The target is a YCII-related domain-containing protein from Sordariomycetes.

Target sequence: MSLFRRLNPIATQFTSIPLPARTLLRPSIASSSAPRHPSFPGIISPIRTMATPAKKTEWLVVIPDKEGVHEKRLEVRPKHFEGIKPFEESGKFKMGGAVLNEVPKDGNPQNFSFYGSTIIVVADTKEEVLDIIKKDIYTENGVWDIEKVQIWPVLLAFRNP

Starting minibinder: GGYTAEDADFDLALFRLLKSMSAEEILEFAEDFREFLAALGVDVEFPFETAQEALNAIYSFNYPIDGGFFSPEPRRRRAILREFYELWLAAQQ

Co-folded model of the target and the binder:
């Protein structure tokens, strides 16, 4: 007999609670405050200036795993997520996830074929990006092969939800 | 936040627990969790016939691949599985 059939499920009060509708953020496209060209008619909409605002550099990072680290990666993964959460919250990391050698058949990470990890990092320099990666628990536990890390500055044309 | 130190501790504890289990124990744990989900009226498929499929179902529930890991739905799923896990541990004592 299942142990759980003897437990009182009423003590567990997970109900379907509708999430509040997301308020459309009025995204502040920072250029909307730029001065208008003097020769143009007044336009109510935001106007692009002839120069686009400076944008912080975004870096695409791809970090291969070392050989034979599959189990270690999965064991350390919760602490890795804990460590990267502040970067995700602050917007320092714009995107992140596992890079796989093939499309997985199911959702079980034990069955994934991990190549490594990828991240988009907002940083002024490549050295800043490297410093962040070197301090990650995956580096400290020998999951990431940081000697083989690839880092490129990128200009993203779009970023869909 | 969407992922706390308590979430990380739970995920690690769950990984270690499942790693320590026999195939029969995994099947019983997964069957109990499926019954827990049904009792809560949670509309999530949880199919399995073998211990490997049961592990797949547990890990897929806790780490869904079709959403951002820090988004609200994975957070809700972790809370559900954590509550079951705590009840299950209490029943072992």
């Amino acid at each position: 007999m299942s142990l759980f059939r003897r437990l009182n499920p009423i003590a567990t009060q997970f109900t379907s609670i509708p999430l509040p509708a997301r308020t459309l953020l009025r995204p502040s496209i920072a250029s909307s405050s730029a001065p208008r060209h003097p020769s143009f008619p007044g336009i109510i909409s935001p106007i692009r200036t002839m120069a686009t605002p400076a944008k912080k550099t975004e870096w695409l990072v791809v970090i291969p795993d070392k050989e034979g680290v599959h189990e270690k990666r999965l064991e350390v993964r919760p602490k890795h997520f804990e460590g990267i959460k502040p970067f995700e919250e602050s917007g320092k990391f714009k995107m992140g996830g596992a890079v796989l050698n093939e499309v997985p058949k199911d959702g079980n990470p034990q069955n994934f074929s991990f190549y490594g990890s990828t991240i988009i990092v907002v940083a002024d320099t490549k050295e800043e990006v490297l410093d962040i990666i070197k301090k990650d628990i995956y580096t400290e536990n020998g999951v990431w092969d940081i000697e083989k890390v690839q880092i490129w500055p990128v200009l993203l044309a779009f970023r869909n939800p | 936040g969407g992922y706390t130190a308590e979430d990380a501790d739970f995920d690690l504890a769950l990984f270690r627990l499942l790693k320590s289990m026999s195939a029969e124990e995994i099947l019983e744990f997964a069957e109990d969790f499926r019954e827990f989900l049904a009792a809560l009226g949670v509309d999530v498929e949880f199919p399995f016939e073998t211990a490997q499929e049961a592990l797949n179902a547990i890990y897929s529930f806790n780490y869904p691949i079709d959403g951002g890991f820090f988004s609200p739905e994975p957070r809700r799923r972790r809370a559900i599985l954590r509550e079951f896990y705590e009840l299950w541990l209490a029943a072992q004592q």

All structures and changes in binding described here come from computation, not experiment.

## Mutant 1: Phe15Arg

Phe15, in the binder's first helix, lies against target Leu74 and Glu75. With arginine here, predicted affinity rises, and this becomes the parent sequence. Arg15 keeps the contact with target Leu74 and forms a salt bridge to target Glu71, so a positive charge plausibly suits this acidic patch. The binder also shifts, letting its Tyr3 hydrogen-bond to target Arg77, which may contribute.

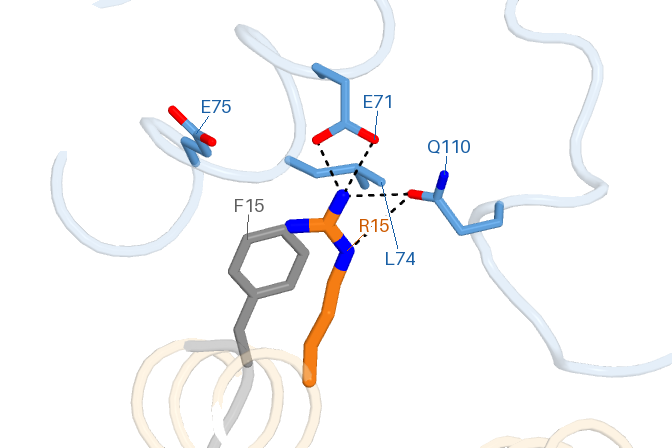
Phe15Arg, with the old side chain in gray, the new one in orange, and target Glu71, Leu74 and Glu75 in blue. Each close-up shows one of several predicted models, with close polar atoms joined by dashes; the text goes by what most predictions agree on, which may be fewer bonds.

## Mutant 2: Leu87Glu

Binder Leu87, in helix 4, touches target Leu7 and Ile10. The substitution is predicted to be harmless but no help, and is not kept. Glu87 still meets target Ile10 in a shifted pose, suggesting that little depends on the leucine's hydrophobic contact.

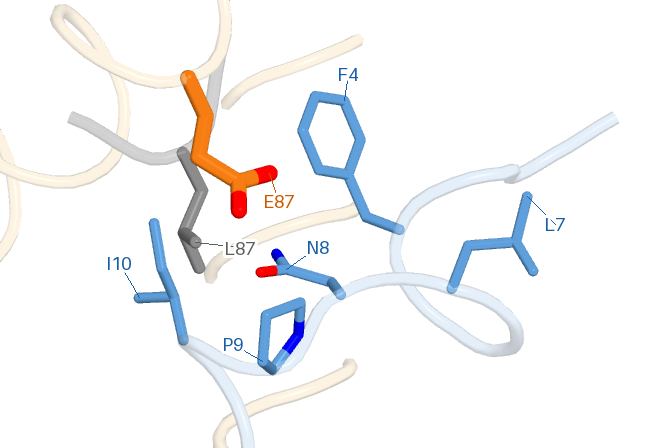
Leu87Glu beside target Phe4, Leu7 and Ile10.

## Mutant 3: Ala8Gln + Lys19Glu + Ile65Leu

In binder helix 1, Ala8 sits against target Pro78 and Phe81, and Lys19 pairs with target Glu71. The binder's loop residue Ile65 touches target Pro104, Lys105 and Asp106. Predicted affinity falls sharply, and the parent sequence stands. The mutant cannot be placed reliably on the target. Reversing the charge opposite target Glu71 and crowding the alanine's site are both plausible causes, but the substitutions cannot be separated.

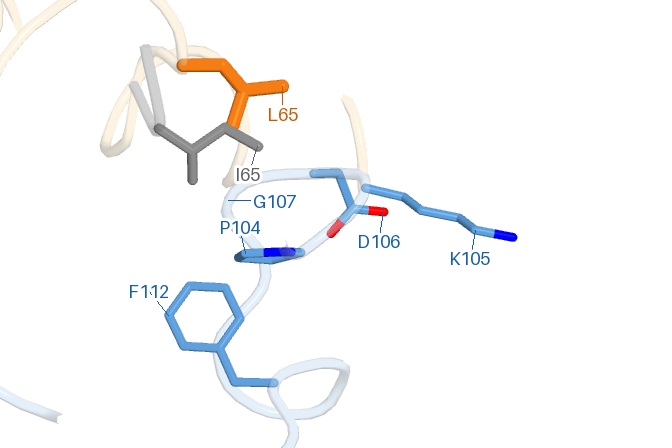
Ile65Leu overlaid on the parent pose, near target Pro104, Lys105 and Asp106.

## Mutant 4: Leu87Ile

The binder leucine that meets target Leu7 and Ile10 now becomes its beta-branched isomer. Predicted affinity hardly moves, so leucine stays. The pose shifts, Ile87 has no lasting partner, and binder Glu35 loses its salt bridge to target Arg5. These contacts with the target's N-terminal region appear to be worth little.

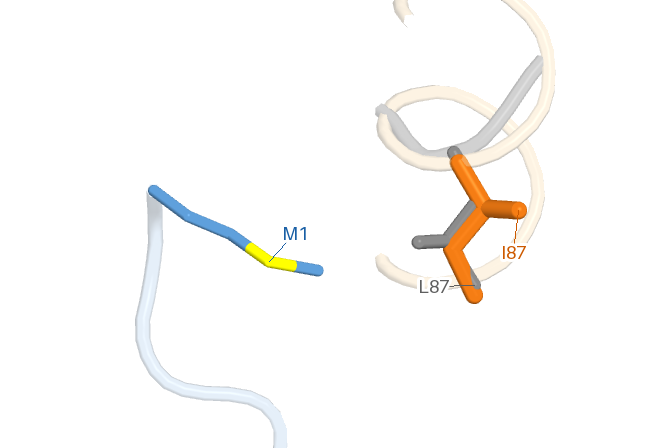
Leu87Ile near target Met1, with the parent binder overlaid on the new pose.

## Mutant 5: Arg15Phe + Gly67Asp + Leu87Glu

Binder Arg15 pairs with target Glu71 and touches target Leu74. The binder's loop residue Gly67 has no stable target contact, while its Leu87 lies against target Leu7 and Ile10. Together the substitutions are predicted to be helpful, and all three enter the parent sequence.

The restored Phe15 rests on target Leu74 and Glu75, Asp67 finds no stable partner, and Glu87 touches target Ile10. The binder shifts, bringing its Tyr3 against target Glu82 and Lys85. Asp67 is a tempting explanation, since Leu87Glu alone is neutral and Arg15Phe undoes an earlier gain. It is never tested alone, however, and the contacts do not identify a cause.

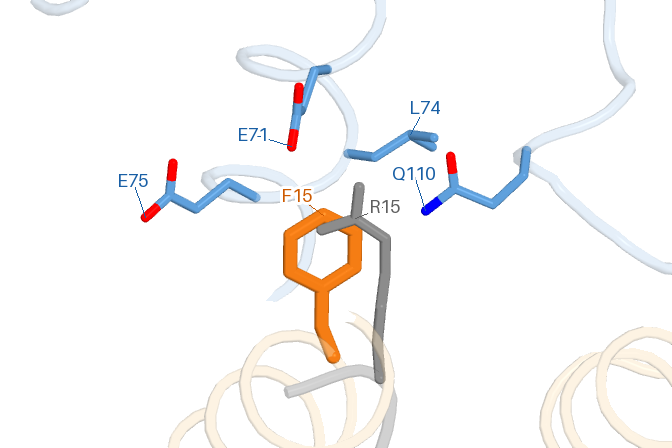
Arg15Phe among target Glu71, Leu74 and Glu75.

## Mutant 6: Arg16Ile

Arg16 in binder helix 1 forms a salt bridge with target Glu75. Predicted affinity falls with isoleucine, so arginine is retained. Ile16 makes no lasting contact, and binder Leu12 also loses its hold on target Glu75. The likely problem is that a short nonpolar side chain cannot replace arginine's reach or charge.

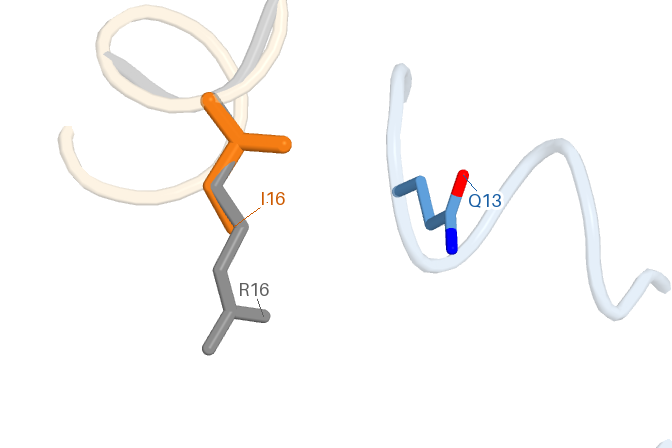
Arg16Ile near target Gln13, with the parent binder overlaid on the new pose.

## Mutant 7: Tyr63Met

Tyr63, in the loop after binder helix 3, rests on target Pro109. Methionine is predicted to be harmful and is dropped. It still reaches the proline, although binder Asn56 loses a hydrogen bond to target Asn111. Aromatic rings stack well on proline, and a flexible methionine probably offers a poorer surface.

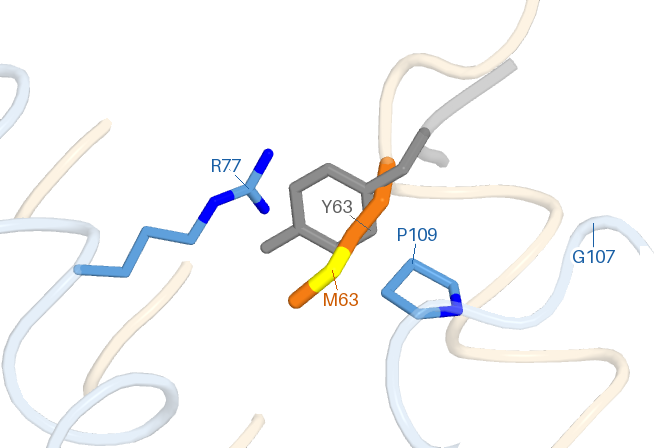
Tyr63Met with target Arg77, Gly107 and Pro109.

## Mutant 8: Leu12Ala + Phe36Tyr + Ala91Glu

Binder Leu12, in helix 1, lies against target Glu75. Phe36 in binder helix 2 only grazes target Phe4 and Leu7, and Ala91 in binder helix 4 just brushes target Arg6. A large fall in predicted affinity leaves the parent sequence unchanged. No reliable pose emerges. Truncating Leu12 may remove the only substantial packing among these sites, but the other substitutions could also matter, perhaps by disturbing the fold.

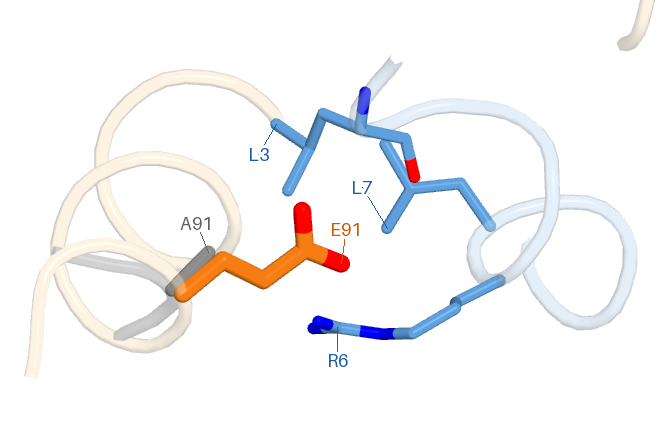
Ala91Glu overlaid on the parent pose, beside target Leu3, Arg6 and Leu7.

## Mutant 9: Phe15Tyr + Glu28Leu + Leu55Thr

Binder Phe15 covers target Leu74 and Glu75. The binder's Glu28 (helix 2) and Leu55 (helix 3) make only glancing contact with target Met1 and Asn108, respectively. Predicted affinity is about the same, and the set is not adopted. Tyr15 keeps the packing and adds a hydrogen bond to target Glu71, Leu28 has no stable contact, and Thr55 still skims target Asn108. Binder Ser60 loses contact with target Gly107. The individual effects may be small, or they may cancel.

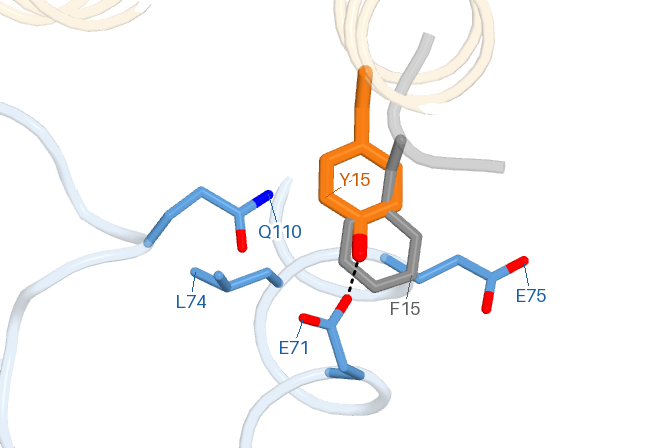
Phe15Tyr next to target Glu71, Leu74 and Glu75.

## Mutant 10: Asp9Glu

Asp9 in binder helix 1 makes a salt bridge to target Lys79. Lengthening it by one methylene is predicted to be harmful, so aspartate stays. In the shifted pose, Glu9 lacks that bridge and sits near the like charge of target Glu82. Side-chain length seems to decide whether this carboxylate meets attraction or repulsion.

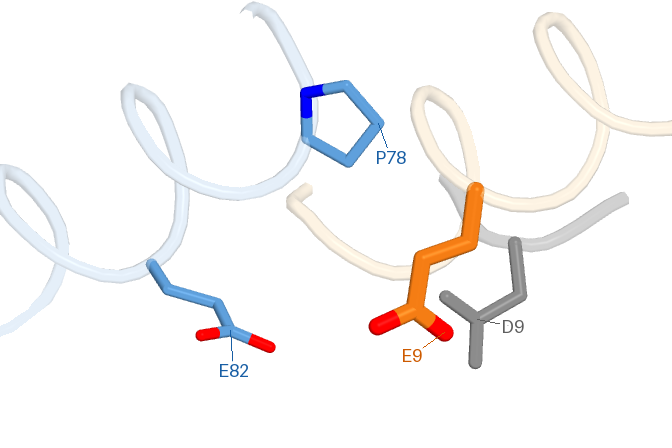
Asp9Glu near target Pro78 and Glu82, with the parent binder overlaid on the new pose.

## Mutant 11: Asp9Trp + Lys19Asn + Tyr63Lys

Binder Asp9 and Lys19 pair with target Lys79 and Glu71, respectively, and binder Tyr63 lies on target Pro109. Predicted affinity falls steeply, and none of the substitutions is kept. There is no trustworthy pose to inspect. Removing both charged partners and the ring against the proline probably costs too much, though the share of each is unknown.

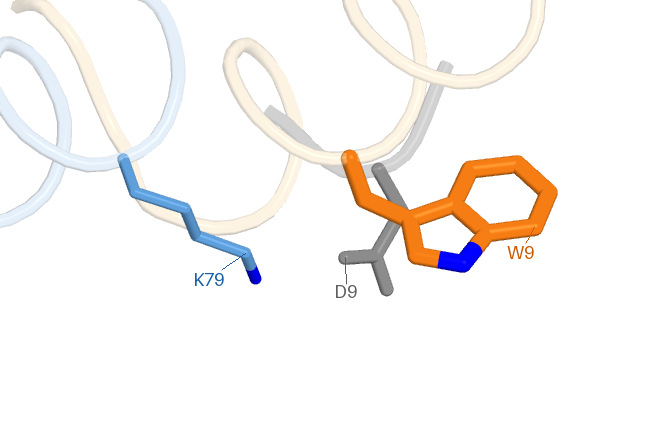
Asp9Trp overlaid on the parent pose, beside target Lys79.

## Mutant 12: Asn62Gln

Asn62, in binder helix 3, has no persistent contact with the target. Glutamine is predicted to be helpful and joins the parent sequence. Gln62 has no persistent contact either, so the interface does not explain the gain. Glutamine generally favors helices more than asparagine does, which makes a steadier helix one possibility.

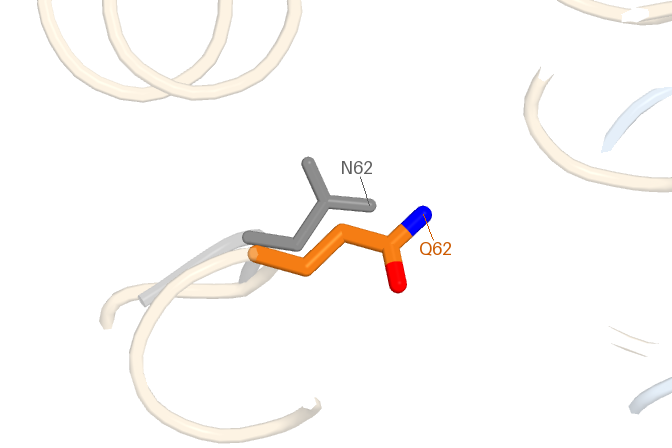
Asn62Gln, with no target residue close enough to be drawn.

## Mutant 13: Phe15Tyr

Binder Phe15, still against target Leu74 and Glu75, now gains a hydroxyl with no accompanying substitutions. Predicted affinity falls a long way, and phenylalanine remains. Tyr15 hydrogen-bonds to target Glu71, but the pose shifts and the ring touches target Leu74 and Gln110, leaving target Glu75.

The same substitution is tolerated in mutant 9, alongside Glu28Leu + Leu55Thr and without Gln62. Its effect apparently depends on the surrounding sequence, for reasons the contacts leave unclear. In neither case does the added hydrogen bond come with a net gain.

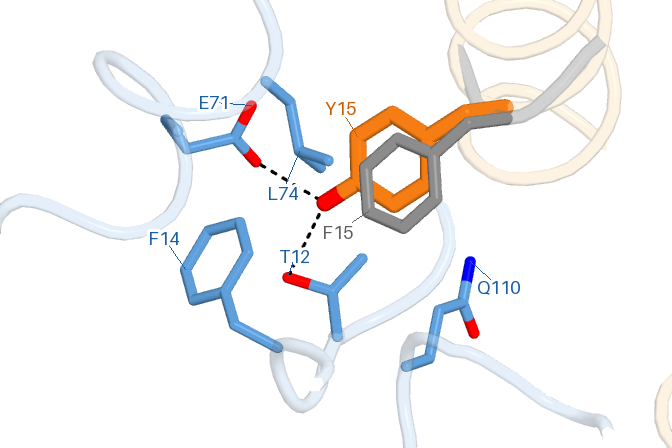
Phe15Tyr near target Glu71, Leu74 and Gln110, with the parent binder overlaid on the new pose.

## Mutant 14: Phe69Tyr

The binder's loop residue Phe69 leans on target Phe81. Tyrosine leaves predicted affinity essentially unchanged and is not carried forward. The ring keeps its partner as the pose shifts, and binder Leu12 gains contact with target Pro78. The hydroxyl seems to fit without adding anything useful.

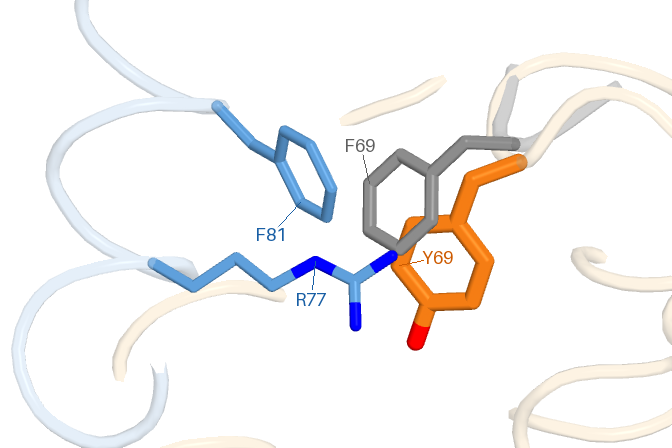
Phe69Tyr beside target Arg77 and Phe81.

## Mutant 15: Arg16Glu + Lys19Met + Tyr59Met

Binder Arg16 and Lys19 form salt bridges to target Glu75 and Glu71, respectively. Tyr59 in binder helix 3 lies across target Asn108, Pro109 and Gln110. The combination is predicted to be very harmful and is discarded. No dependable pose is found. A likely contributor is that helix 1 loses both positive charges facing the acidic patch and gains a negative one. Losing the tyrosine ring may add to the cost.

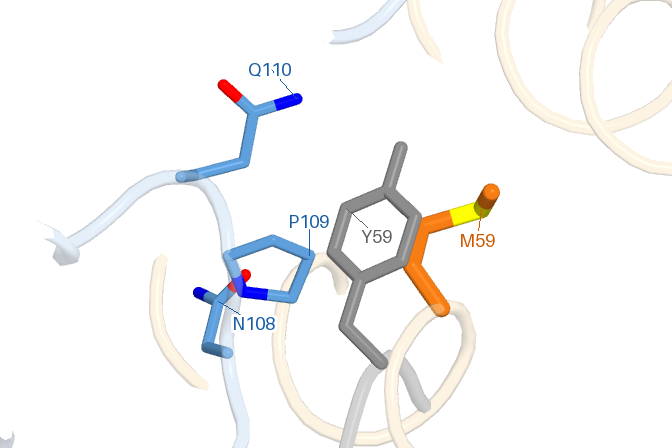
Tyr59Met overlaid on the parent pose, with target Asn108, Pro109 and Gln110.

## Mutant 16: Ala5Ser

Ala5, early in binder helix 1, makes only marginal contact with target Lys79 and Glu82. Serine is predicted to be harmless, with no gain, so the parent sequence keeps alanine. The pose shifts, but Ser5 brushes the same residues, probably too lightly for its hydroxyl to matter.

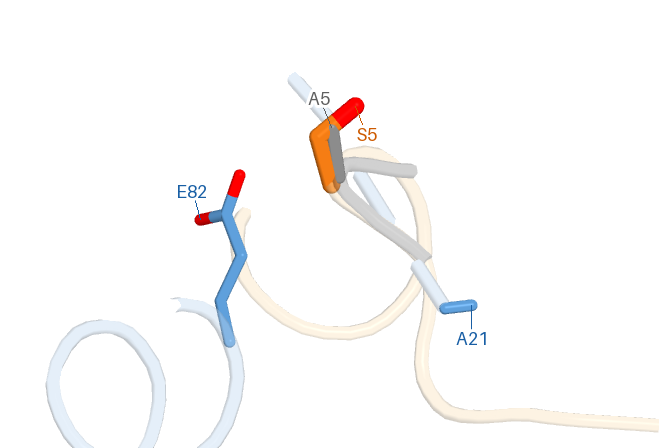
Ala5Ser near target Ala21 and Glu82, with the parent binder overlaid on the new pose.

## Mutant 17: Phe69Met

Binder Phe69 trades the ring that contacts target Phe81 for a flexible thioether. Predicted affinity holds level, and the parent sequence is retained. Met69 still meets target Phe81 in a shifted pose. Together with mutant 14, this suggests that nonpolar surface is enough here, aromatic or not.

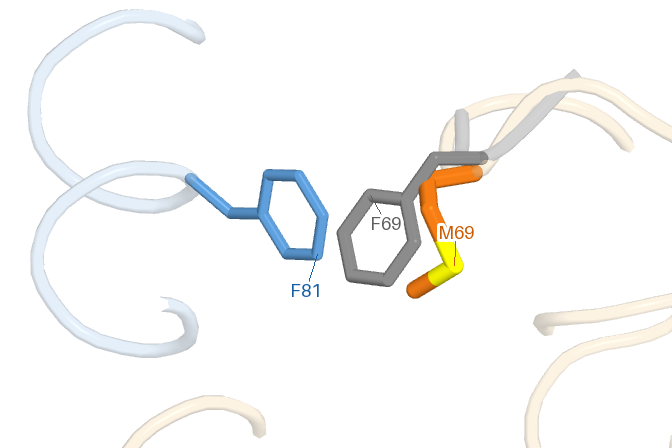
Phe69Met against target Phe81, with the parent binder overlaid on the new pose.

## The final design and what the target wants

The best design overall is mutant 12, which differs from the start by Asn62Gln + Gly67Asp + Leu87Glu. Its predicted affinity is much higher than the starting design's, and its interface is modelled with confidence. None of these substitutions makes a stable target contact in the final model, so the benefit is probably indirect.

Final sequence: GGYTAEDADFDLALFRLLKSMSAEEILEFAEDFREFLAALGVDVEFPFETAQEALNAIYSFQYPIDDGFFSPEPRRRRAILREFYEEWLAAQQ

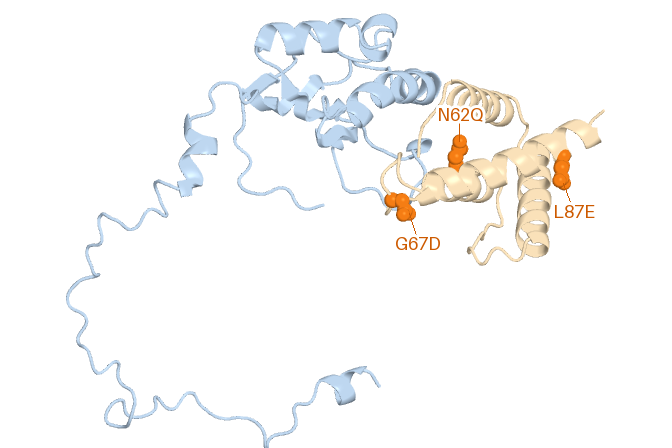
The final complex, with the target in pale blue, the binder in pale orange, and side chains that differ from the start as orange spheres.

The predictions favor a binder whose first helix matches the charges along the target's helical surface. That means a short acidic Asp9 opposite target Lys79, a long basic Arg16 opposite target Glu75, and Lys19 opposite target Glu71. Among them, the binder's small Ala8 and hydrophobic Leu12 fit against target Pro78 and Glu75, respectively. Single substitutions support the choices at binder positions 9 and 16, whereas positions 8, 12 and 19 are tested only in combinations. At binder position 15, phenylalanine and arginine both reach target Leu74, and each appears in an improved design.

On the target's Asn108 to Gln110 segment, the predictions favor the rings of binder Tyr63 and, less certainly, Tyr59, with binder Asn56 supplying a hydrogen bond. Binder Tyr3, Phe69 and Phe70 surround target Phe81. Of these, only position 69 is varied, and it also accepts tyrosine or methionine. Contacts with the target's N-terminal region appear dispensable.

The predictions argue against removing or reversing the helix 1 charges, lengthening binder Asp9, or giving up the ring at binder position 63. Tyrosine at binder position 15 is also risky, despite the hydrogen bond it adds.